# A helical minibinder for a CobQ/CobB/MinD/ParA domain

The target was a CobQ/CobB/MinD/ParA nucleotide binding domain-containing protein from Acetobacteraceae.

Target sequence: MTVLGKTILFASVKGGTSKSTLSECVSVCAARDGMKVSGIDFDPQATFRNWGDAREGTQKSIPSLTSVPVKSLSLSKWKTVEDFTDDNDLVVIDTPPALENDADAFLGLSQLADLVLVPTSATHNDISSNTPYLLSLKKAGVKAFVVFSRVNRQTKSFREARQRVAKYARVLPVEIPIAEDMHVHNHGGLTSVDIKDARGSKDVELLWDLIKHEIEL

Starting binder: MSPIEKLKKLLKNVDPKLKKIVEDLVDEFMEVFKDFAKDKDDDDKEDFKKILLKFVIILVIQIIKKKKKKK

In silico complex, binder last:
């Protein structure tokens, strides 16, 4: 087999942005589609890695649970991501916040990825922080999209925030809602996609369909 | 070194075509500043400006390195 796996990078300017939750959810969606998925966690906080370890433990009790192994790496090893694409259909990468990173390593990762996803809320602080970063990715020739997360899509404030961001960046036509089910099961290595009728799971599945379209899976 | 001084140093020996590309880039980022800074107080504007300039400098460094590799 000479077909290389695809790489998705989840990135943000600041911590606390749903980045790890979406990395987990997308990884599970891909695994449920029958893909061989590996995660890479470059964040020293290791949220994605710890979730992967918990999931491996939960599989002992629920053998039908799909496998999503996650490995921690130092950001200095970013070039080794290419080694994972030989063995996997999809590589999902969680990064430390962009402002805390070595610029060369972070930009190198962004350019290596087939797709960069930047979760943001609709708050002014979040969109103002993320918009310069998104513009920099666009100018670097990186395929990057905003994913609005922890938003209510029916509010005027969300619609205004989307319009302001859209001037400078591409926005995926999906919104991840405010829902306890989106993160309540993370310590057990589960996601909303693993839970029947969990709130937010259909929005994550739509996100995954849009991702598949963008990277031609 | 201040972000402005770092940017000036990066542009010191860059050819005119690349310098124009960087100037157009800076203009685009200043439009982002203008758009989002109007809702901020003076202290928040300064913090936002520093963040914005950091991304400009990062991108300029990448553009310069990319040109050196094509040499």
């Amino acid at each position: 087999m000479t077909v290389l796996g695809k790489t998705i990078l989840f990135a943000s300017v600041k911590g606390g942005t749903s980045k790890s939750t979406l990395s987990e959810c997308v990884s599970v969606c891909a695994a449920r589609d029958g893909m061989k998925v590996s995660g890479i966690d470059f964040d020293p906080q290791a949220t994605f890695r710890n979730w992967g370890d918990a999931r491996e433990g939960t599989q002992k009790s629920i053998p039908s649970l799909t496998s999503v192994p996650v490995k921690s790496l130092s950001l200095s090893k970013w070039k080794t991501v290419e080694d994972f694409t030989d063995d996997n259909d999809l590589v999902v990468i969680d990064t430390p916040p962009a402002l805390e990173n070595d610029a060369d390593a972070f930009l190198g990762l962004s350019q290596l990825a087939d797709l960069v996803l930047v979760p943001t809320s609709a708050t002014h602080n979040d969109i103002s922080s993320n918009t310069p970063y998104l513009l920099s990715l666009k100018k670097a020739g990186v395929k990057a999209f905003v994913v609005f997360s922890r938003v209510n899509r029916q509010t005027k404030s969300f619609r205004e925030a989307r319009q302001r961001v859209a001037k400078y960046a591409r926005v995926l036509p999906v919104e991840i809602p405010i829902a306890e089910d989106m993160h309540v099961h993370n310590h057990g290595g589960l996601t909303s996609v693993d839970i029947k009728d969990a709130r937010g799971s259909k929005d994550v599945e739509l996100l995954w369909d849009l991702i598949k379209h963008e990277i031609e899976l | 070194m201040s972000p402005i001084e770092k940017l000036k140093k990066l542009l010191k020996n860059v050819d005119p075509k690349l310098k124009k590309i960087v100037e157009d880039l800076v203009d685009e980022f200043m439009e982002v500043f203008k758009d989002f800074a109007k809702d901020k107080d003076d202290d928040d504007k300064e913090d936002f400006k520093k963040i914005l300039l950091k991304f400009v400098i990062i991108l300029v460094i990448q553009i310069i390195k990319k040109k050196k590799k094509k040499k």

All structures and outcomes here were computed, and no binding was measured.

## The binder's third helix

Trial 1 made the binder edit Ile51→Phe, replacing a side chain that lay against target Leu99. The predicted effect was positive, and the variant became the parent sequence for further edits. The ring reached target Val13, Ser129 and Pro132, probably covering nonpolar surface that the smaller isoleucine could not, although a salt bridge and a hydrogen bond were lost elsewhere.

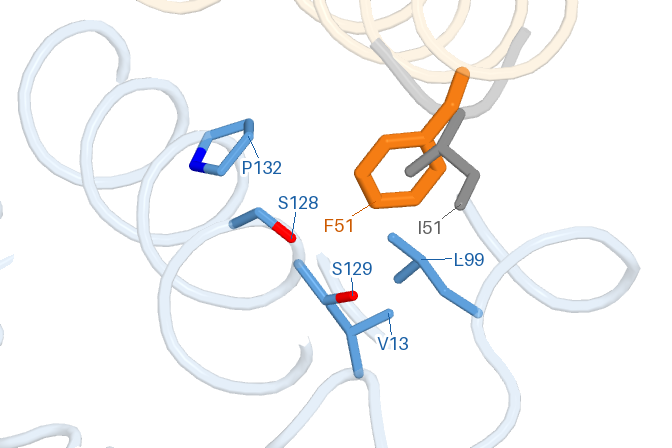
Ile51→Phe near target Val13, Leu99, Ser129 and Pro132, with the old side chain gray, the new one orange and target residues blue. Here and below, any dashes link polar atoms that lie close in one sampled model; only those that persist from model to model count as bonds in the text.

Trial 2 combined Leu18→Asp, Glu31→Met and Phe55→Leu. Leu18 had no lasting target contact, Glu31 made a backbone hydrogen bond to target Tyr168, and Phe55 touched target Leu99, Pro132, Tyr133 and Ser136. The calculation favored the set, which was carried forward. Asp18 stayed clear, Met31 preserved the bond, and Leu55 retained only Pro132 and Ser136. Leucine may have fitted more easily beside binder Phe51, but no edit could be credited individually.

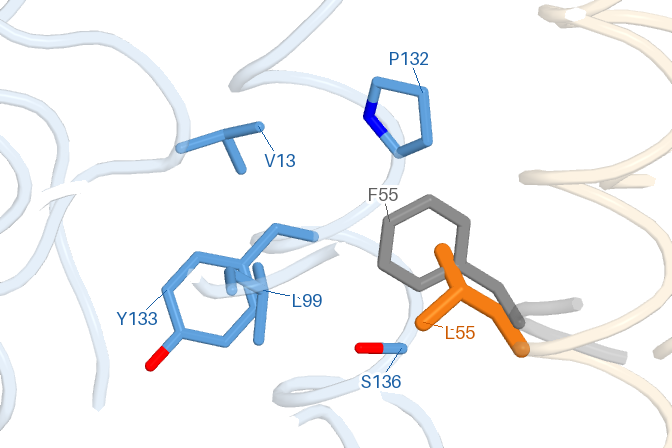
Phe55→Leu beside target Leu99, Pro132, Tyr133 and Ser136.

Trial 3 brought together Phe48→Tyr, Ile58→Leu and Gln62→Met. On the target, Phe48 met Pro132, Ile58 met Ala103 and Leu107, and Gln62 grazed Leu107, Gln111 and Ala140. These edits were predicted to destabilize the complex and were discarded. Tyr48 hydrogen-bonded to the backbone of target Ser128, and Met62 rested on Leu107 and Ala140, but Leu58 only brushed Ala103. Poorer packing at position 58 may have outweighed the gains.

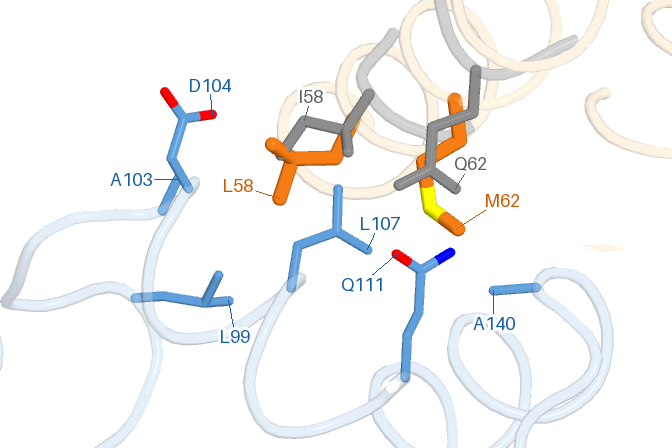
Gln62→Met and Ile58→Leu near target Ala103, Leu107, Gln111 and Ala140.

## The second helix and its neighbors

Trial 4 introduced Asp15→Ser, Phe29→His and Lys66→Arg. Of the old residues, only Phe29 steadily touched the target, at Leu135 and Ser136. The predicted effect was strongly negative, so the parent sequence stood. His29 kept both contacts and added a hydrogen bond to Ser136, while Ser15 stayed away and Arg66 skimmed target Ala140. A polar ring in a nonpolar patch was the likeliest cause.

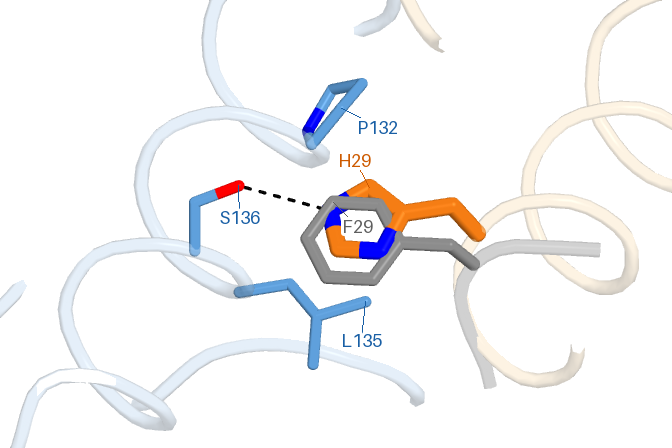
Phe29→His with target Pro132, Leu135 and Ser136.

In trial 5, Phe48→Tyr returned with Leu25→Ile and Asp27→Lys. Phe48 lay on target Pro132 and Leu25 on target Lys139, while Asp27 had no steady partner. This combination was predicted to stabilize the complex and became the parent sequence. Ile25 kept its contact, Lys27 made none, and Tyr48 packed against target Ser128 and bonded to its backbone. The added hydroxyl plausibly helped, although tyrosine was never tested alone and had also appeared in the disfavored trial 3.

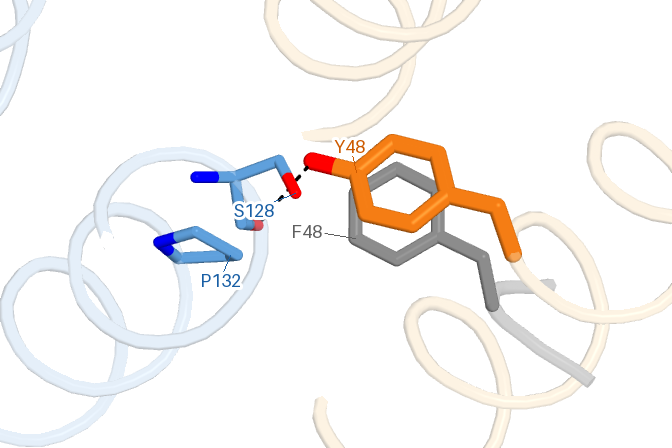
Phe48→Tyr beside target Ser128 and Pro132.

Trial 6 tested Phe29→His by itself, replacing a ring that now touched target Pro132, Leu135 and Ser136. It was strongly disfavored by the calculation and dropped. Histidine again hydrogen-bonded to Ser136, but lost Pro132. Burying a polar group means stripping water from it, and the new bond apparently could not repay that cost and the lost packing.

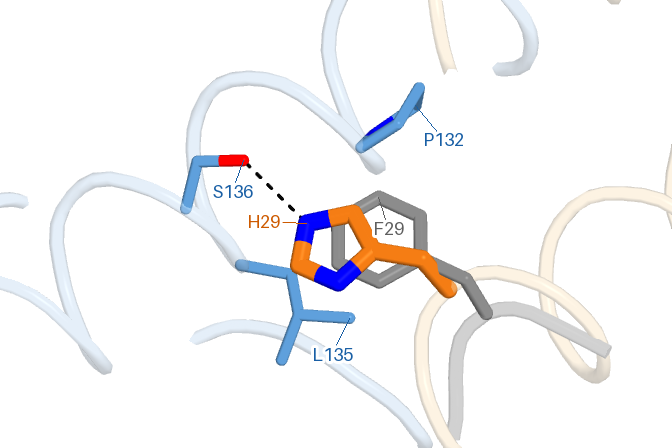
The single edit Phe29→His near target Pro132, Leu135 and Ser136.

Trial 7 comprised Glu28→Arg, Val32→Leu and Phe51→Tyr. Glu28 touched target Leu135 and formed a salt bridge with target Lys139. Val32 sat against target Pro132 and Tyr168, and Phe51 against target Val13, Ser129 and Pro132. The predicted effect was sharply negative, and the set was rejected. No reliable binding arrangement emerged, so charge repulsion from Lys139 and crowding by the larger side chains remained conjectures.

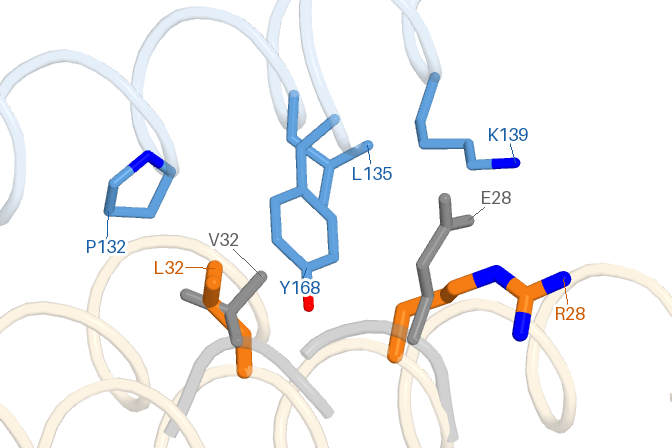
Glu28→Arg and Val32→Leu, overlaid on the parent's pose, near target Pro132, Leu135, Lys139 and Tyr168.

Trial 8 joined Asp24→Gln, Glu28→Asp and Phe29→His. Asp24 had no regular partner, Glu28 paired with target Lys139, and Phe29 covered target Pro132, Leu135 and Ser136. The variant was predicted to destabilize the complex greatly and was set aside. Gln24 grazed Lys139, Asp28 preserved the salt bridge, and His29 again bonded to Ser136 while losing Pro132. Given trial 6, histidine could probably account for the decline.

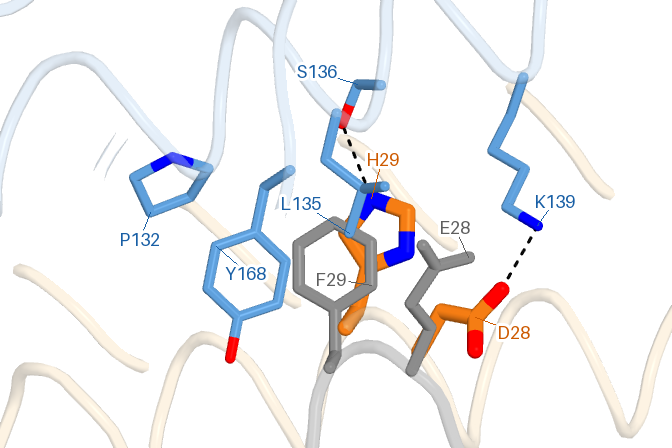
Phe29→His and Glu28→Asp beside target Pro132, Leu135, Ser136 and Lys139.

The edits in trial 9 were Glu28→Pro, Asp35→Met and Tyr48→Arg. On the target, Glu28 engaged Leu135 and Lys139, Asp35 made polar bonds to Arg164, Lys167 and Tyr168, and Tyr48 bonded to Ser128. The calculation disfavored this variant, and it was not kept. The binder shifted: Pro28 scarcely reached its partners, Met35 had none, and Arg48 moved to target Val13 and Lys14. Losing two salt bridges probably contributed, as might proline's tendency to disrupt helices.

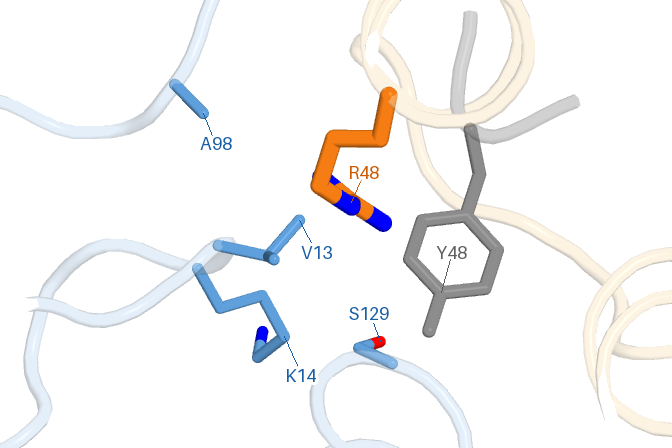
Tyr48→Arg, with the old binder overlaid on the new pose, near target Val13, Lys14, Ala98 and Ser129.

Trial 10 grouped Glu28→Asp, Gln62→Met and Lys66→Arg. Glu28 touched target Leu135 and Lys139, Gln62 touched target Leu107, and Lys66 had no steady contact. The predicted effect was neutral, leaving the parent sequence in place. Asp28 maintained the salt bridge, Met62 added target Ala140, and Arg66 hydrogen-bonded to that residue's backbone. These extra contacts at the rim seemed to add little.

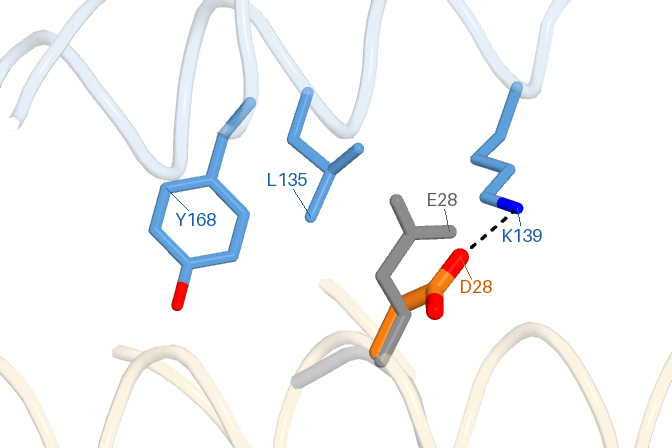
Glu28→Asp near target Leu135, Lys139 and Tyr168.

Trial 11 isolated Glu28→Asp, shortening the side chain that reached target Leu135 and Lys139. The calculation showed no real preference, and glutamate was retained. Aspartate gave up Leu135 but kept the salt bridge, suggesting that charge mattered more here than length.

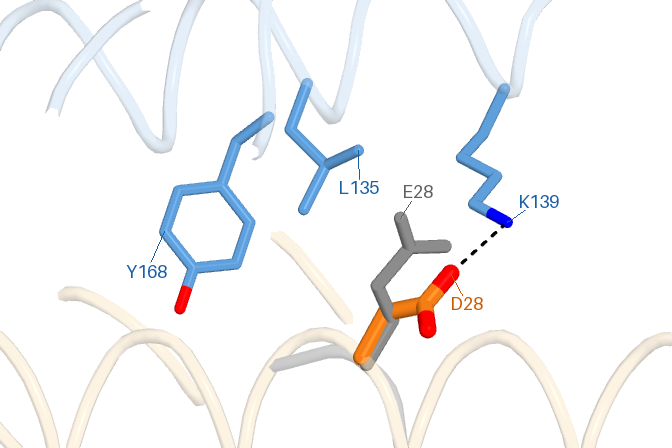
The single edit Glu28→Asp beside target Leu135, Lys139 and Tyr168.

## Across the binding face and its margins

Trial 12 applied Asp39→Val, Leu55→Glu and Ile58→Leu. Asp39 formed a salt bridge with target Arg164, Leu55 lay on target Pro132 and Ser136, and Ile58 met target Ala103. The set was heavily disfavored by the calculation and abandoned. Val39 merely brushed target His124, Glu55 hardly touched Ala103 and Ser136, and Leu58 kept Ala103. Binder Phe29 and Phe51 also lost Pro132. A charge in the nonpolar center, together with the missing salt bridge, was a plausible explanation.

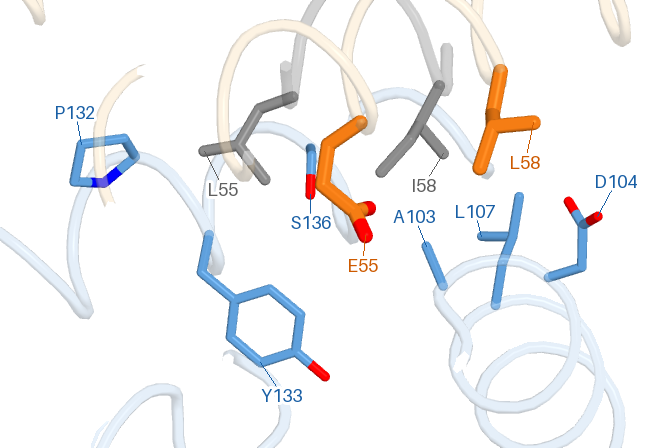
Leu55→Glu and Ile58→Leu near target Ala103, Leu107, Pro132 and Ser136.

Trial 13 combined Glu28→Met, Lys40→Tyr and Gln62→Tyr, whose old side chains engaged target Leu135 and Lys139, Ser128, and Leu107, respectively. A large negative effect was predicted, and none was adopted. Met28 kept only Leu135, Tyr40 bonded to target His124 instead of Ser128, and Tyr62 touched target Asp104 and Leu107 and bonded to Gln111. The new contacts apparently did not compensate for the lost ones, including the Lys139 salt bridge.

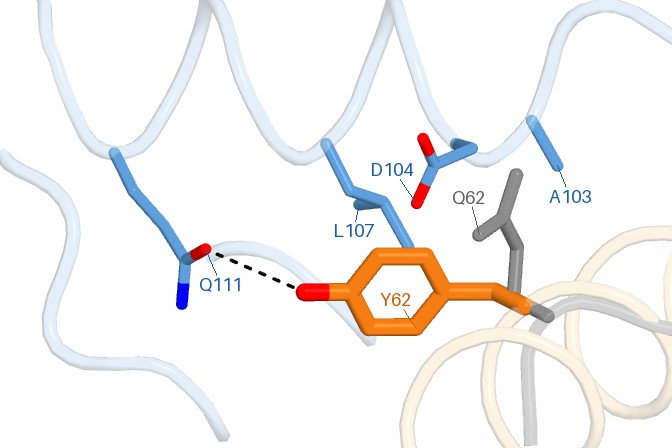
Gln62→Tyr, with the old binder overlaid on the new pose, near target Asp104, Leu107 and Gln111.

Trial 14 made Asn13→Gln, Asp24→Glu and Asp42→Glu, all at binder positions without steady target contacts. Predicted stability was essentially unchanged, as was the parent sequence. The longer side chains still found no partners and preserved the original chemistry, which probably explained the indifference.

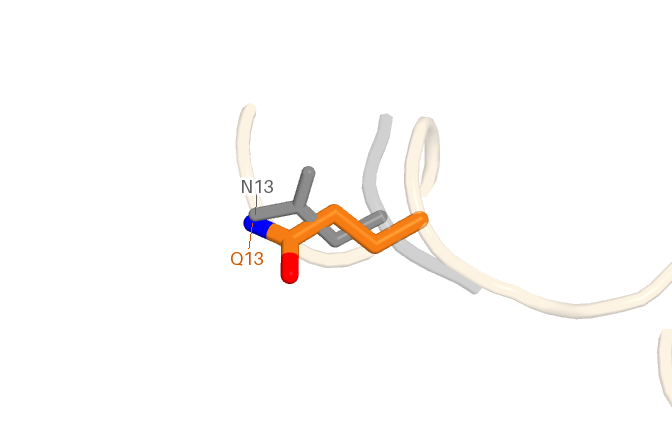
Asn13→Gln, with no target residue close enough to draw.

In trial 15, Lys70→Tyr altered the binder's tail, where the lysine had no lasting contact with the target. The calculation neither favored nor disfavored it, and lysine stayed. Tyrosine also remained free, presumably too distant to offer any packing.

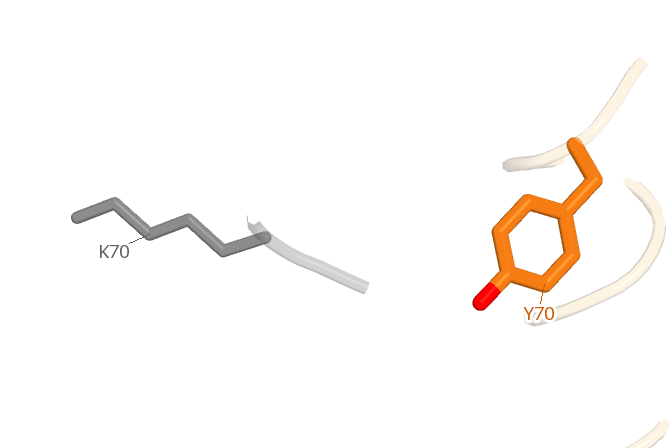
Lys70→Tyr, with the old binder overlaid on the new pose and no target residue near enough to draw.

## Around target Ser136 and Lys139

Trial 16 introduced Glu28→Gln, Leu59→Ile and Lys67→Leu. Glu28 touched target Leu135 and paired with Lys139, Leu59 lay against target Ser136, Lys139 and Ala140, and Lys67 had no steady partner. The edits were predicted to destabilize the complex severely and were discarded. Gln28 offered Lys139 only a hydrogen bond, Ile59 kept the same neighbors, and Leu67 stayed clear. The binder shifted, breaking the salt bridge between its Asp35 and target Lys167. Neutralizing position 28 or changing the branching at 59 could have been responsible.

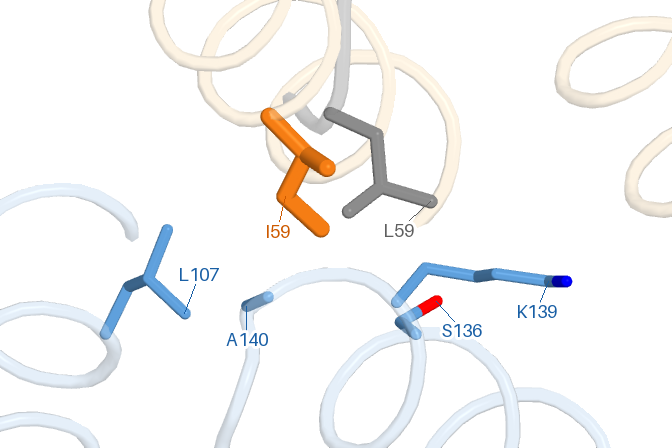
Leu59→Ile beside target Ser136, Lys139 and Ala140.

Trial 17 combined Phe29→Lys, Leu59→Ser and Lys70→Glu. Phe29 covered target Pro132, Leu135 and Ser136, Leu59 met target Ser136, Lys139 and Ala140, and Lys70 lay free. The predicted effect was strongly negative, and the variant was rejected. The binder could not be placed with confidence, probably because two hydrophobic anchors had become polar together.

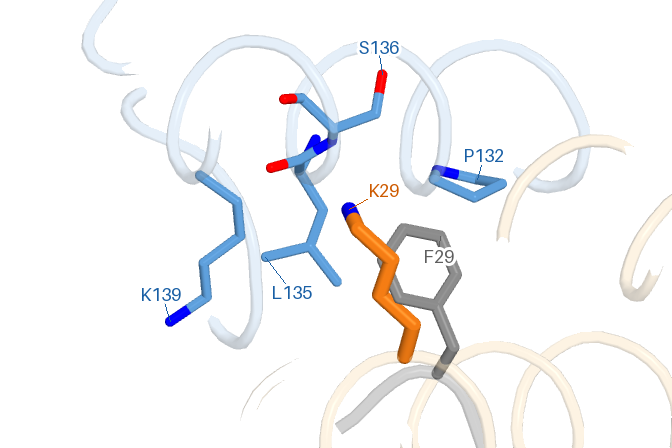
Phe29→Lys, overlaid on the parent's pose, near target Pro132, Leu135, Ser136 and Lys139.

## The whole interface

The best design was the parent sequence from trial 5, carrying Leu18→Asp, Leu25→Ile, Asp27→Lys, Glu31→Met, Phe48→Tyr, Ile51→Phe and Phe55→Leu. The calculation favored it greatly over the start and modelled its interface with confidence.

Final binder: MSPIEKLKKLLKNVDPKDKKIVEDIVKEFMMVFKDFAKDKDDDDKEDYKKFLLKLVIILVIQIIKKKKKKK

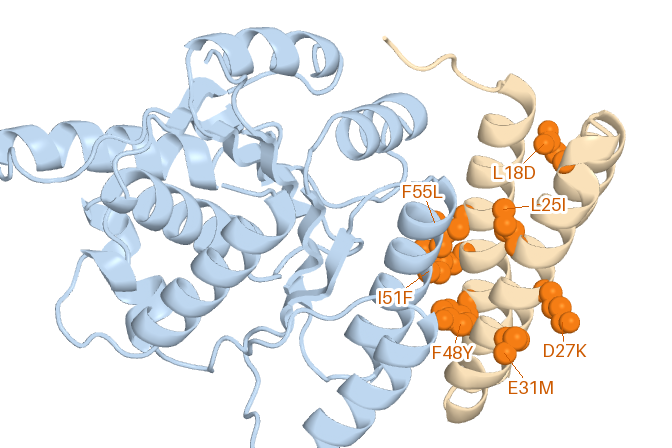
The final complex, with the target pale blue, the binder pale orange and side chains that differ from the start as orange spheres.

The predictions favored a hydrophobic face against the target helix bearing Pro132, Leu135 and Ser136, supplied by binder Phe29, Val32, Phe51, Leu52, Leu55 and Leu59. Single edits gave the clearest support for phenylalanine at 29 and 51. Binder Phe36, never varied, extended this face toward target Ile127 and Tyr168, while Ile58 met target Ala103.

Around that center, the favored designs placed acids opposite the target's basic residues: glutamate or aspartate at 28 for Lys139, Asp35 for Lys167 and Asp39 for Arg164. Binder Tyr48 and Lys40 supplied hydrogen bonds to target Ser128. Much of this evidence came from combined edits.

The predictions argued for avoiding polar or charged residues in the center, even one that gained a hydrogen bond, and every variant lacking an acid at 28 was disfavored. Conservative edits away from the interface and extra contacts near binder positions 62 and 66 brought no predicted gain.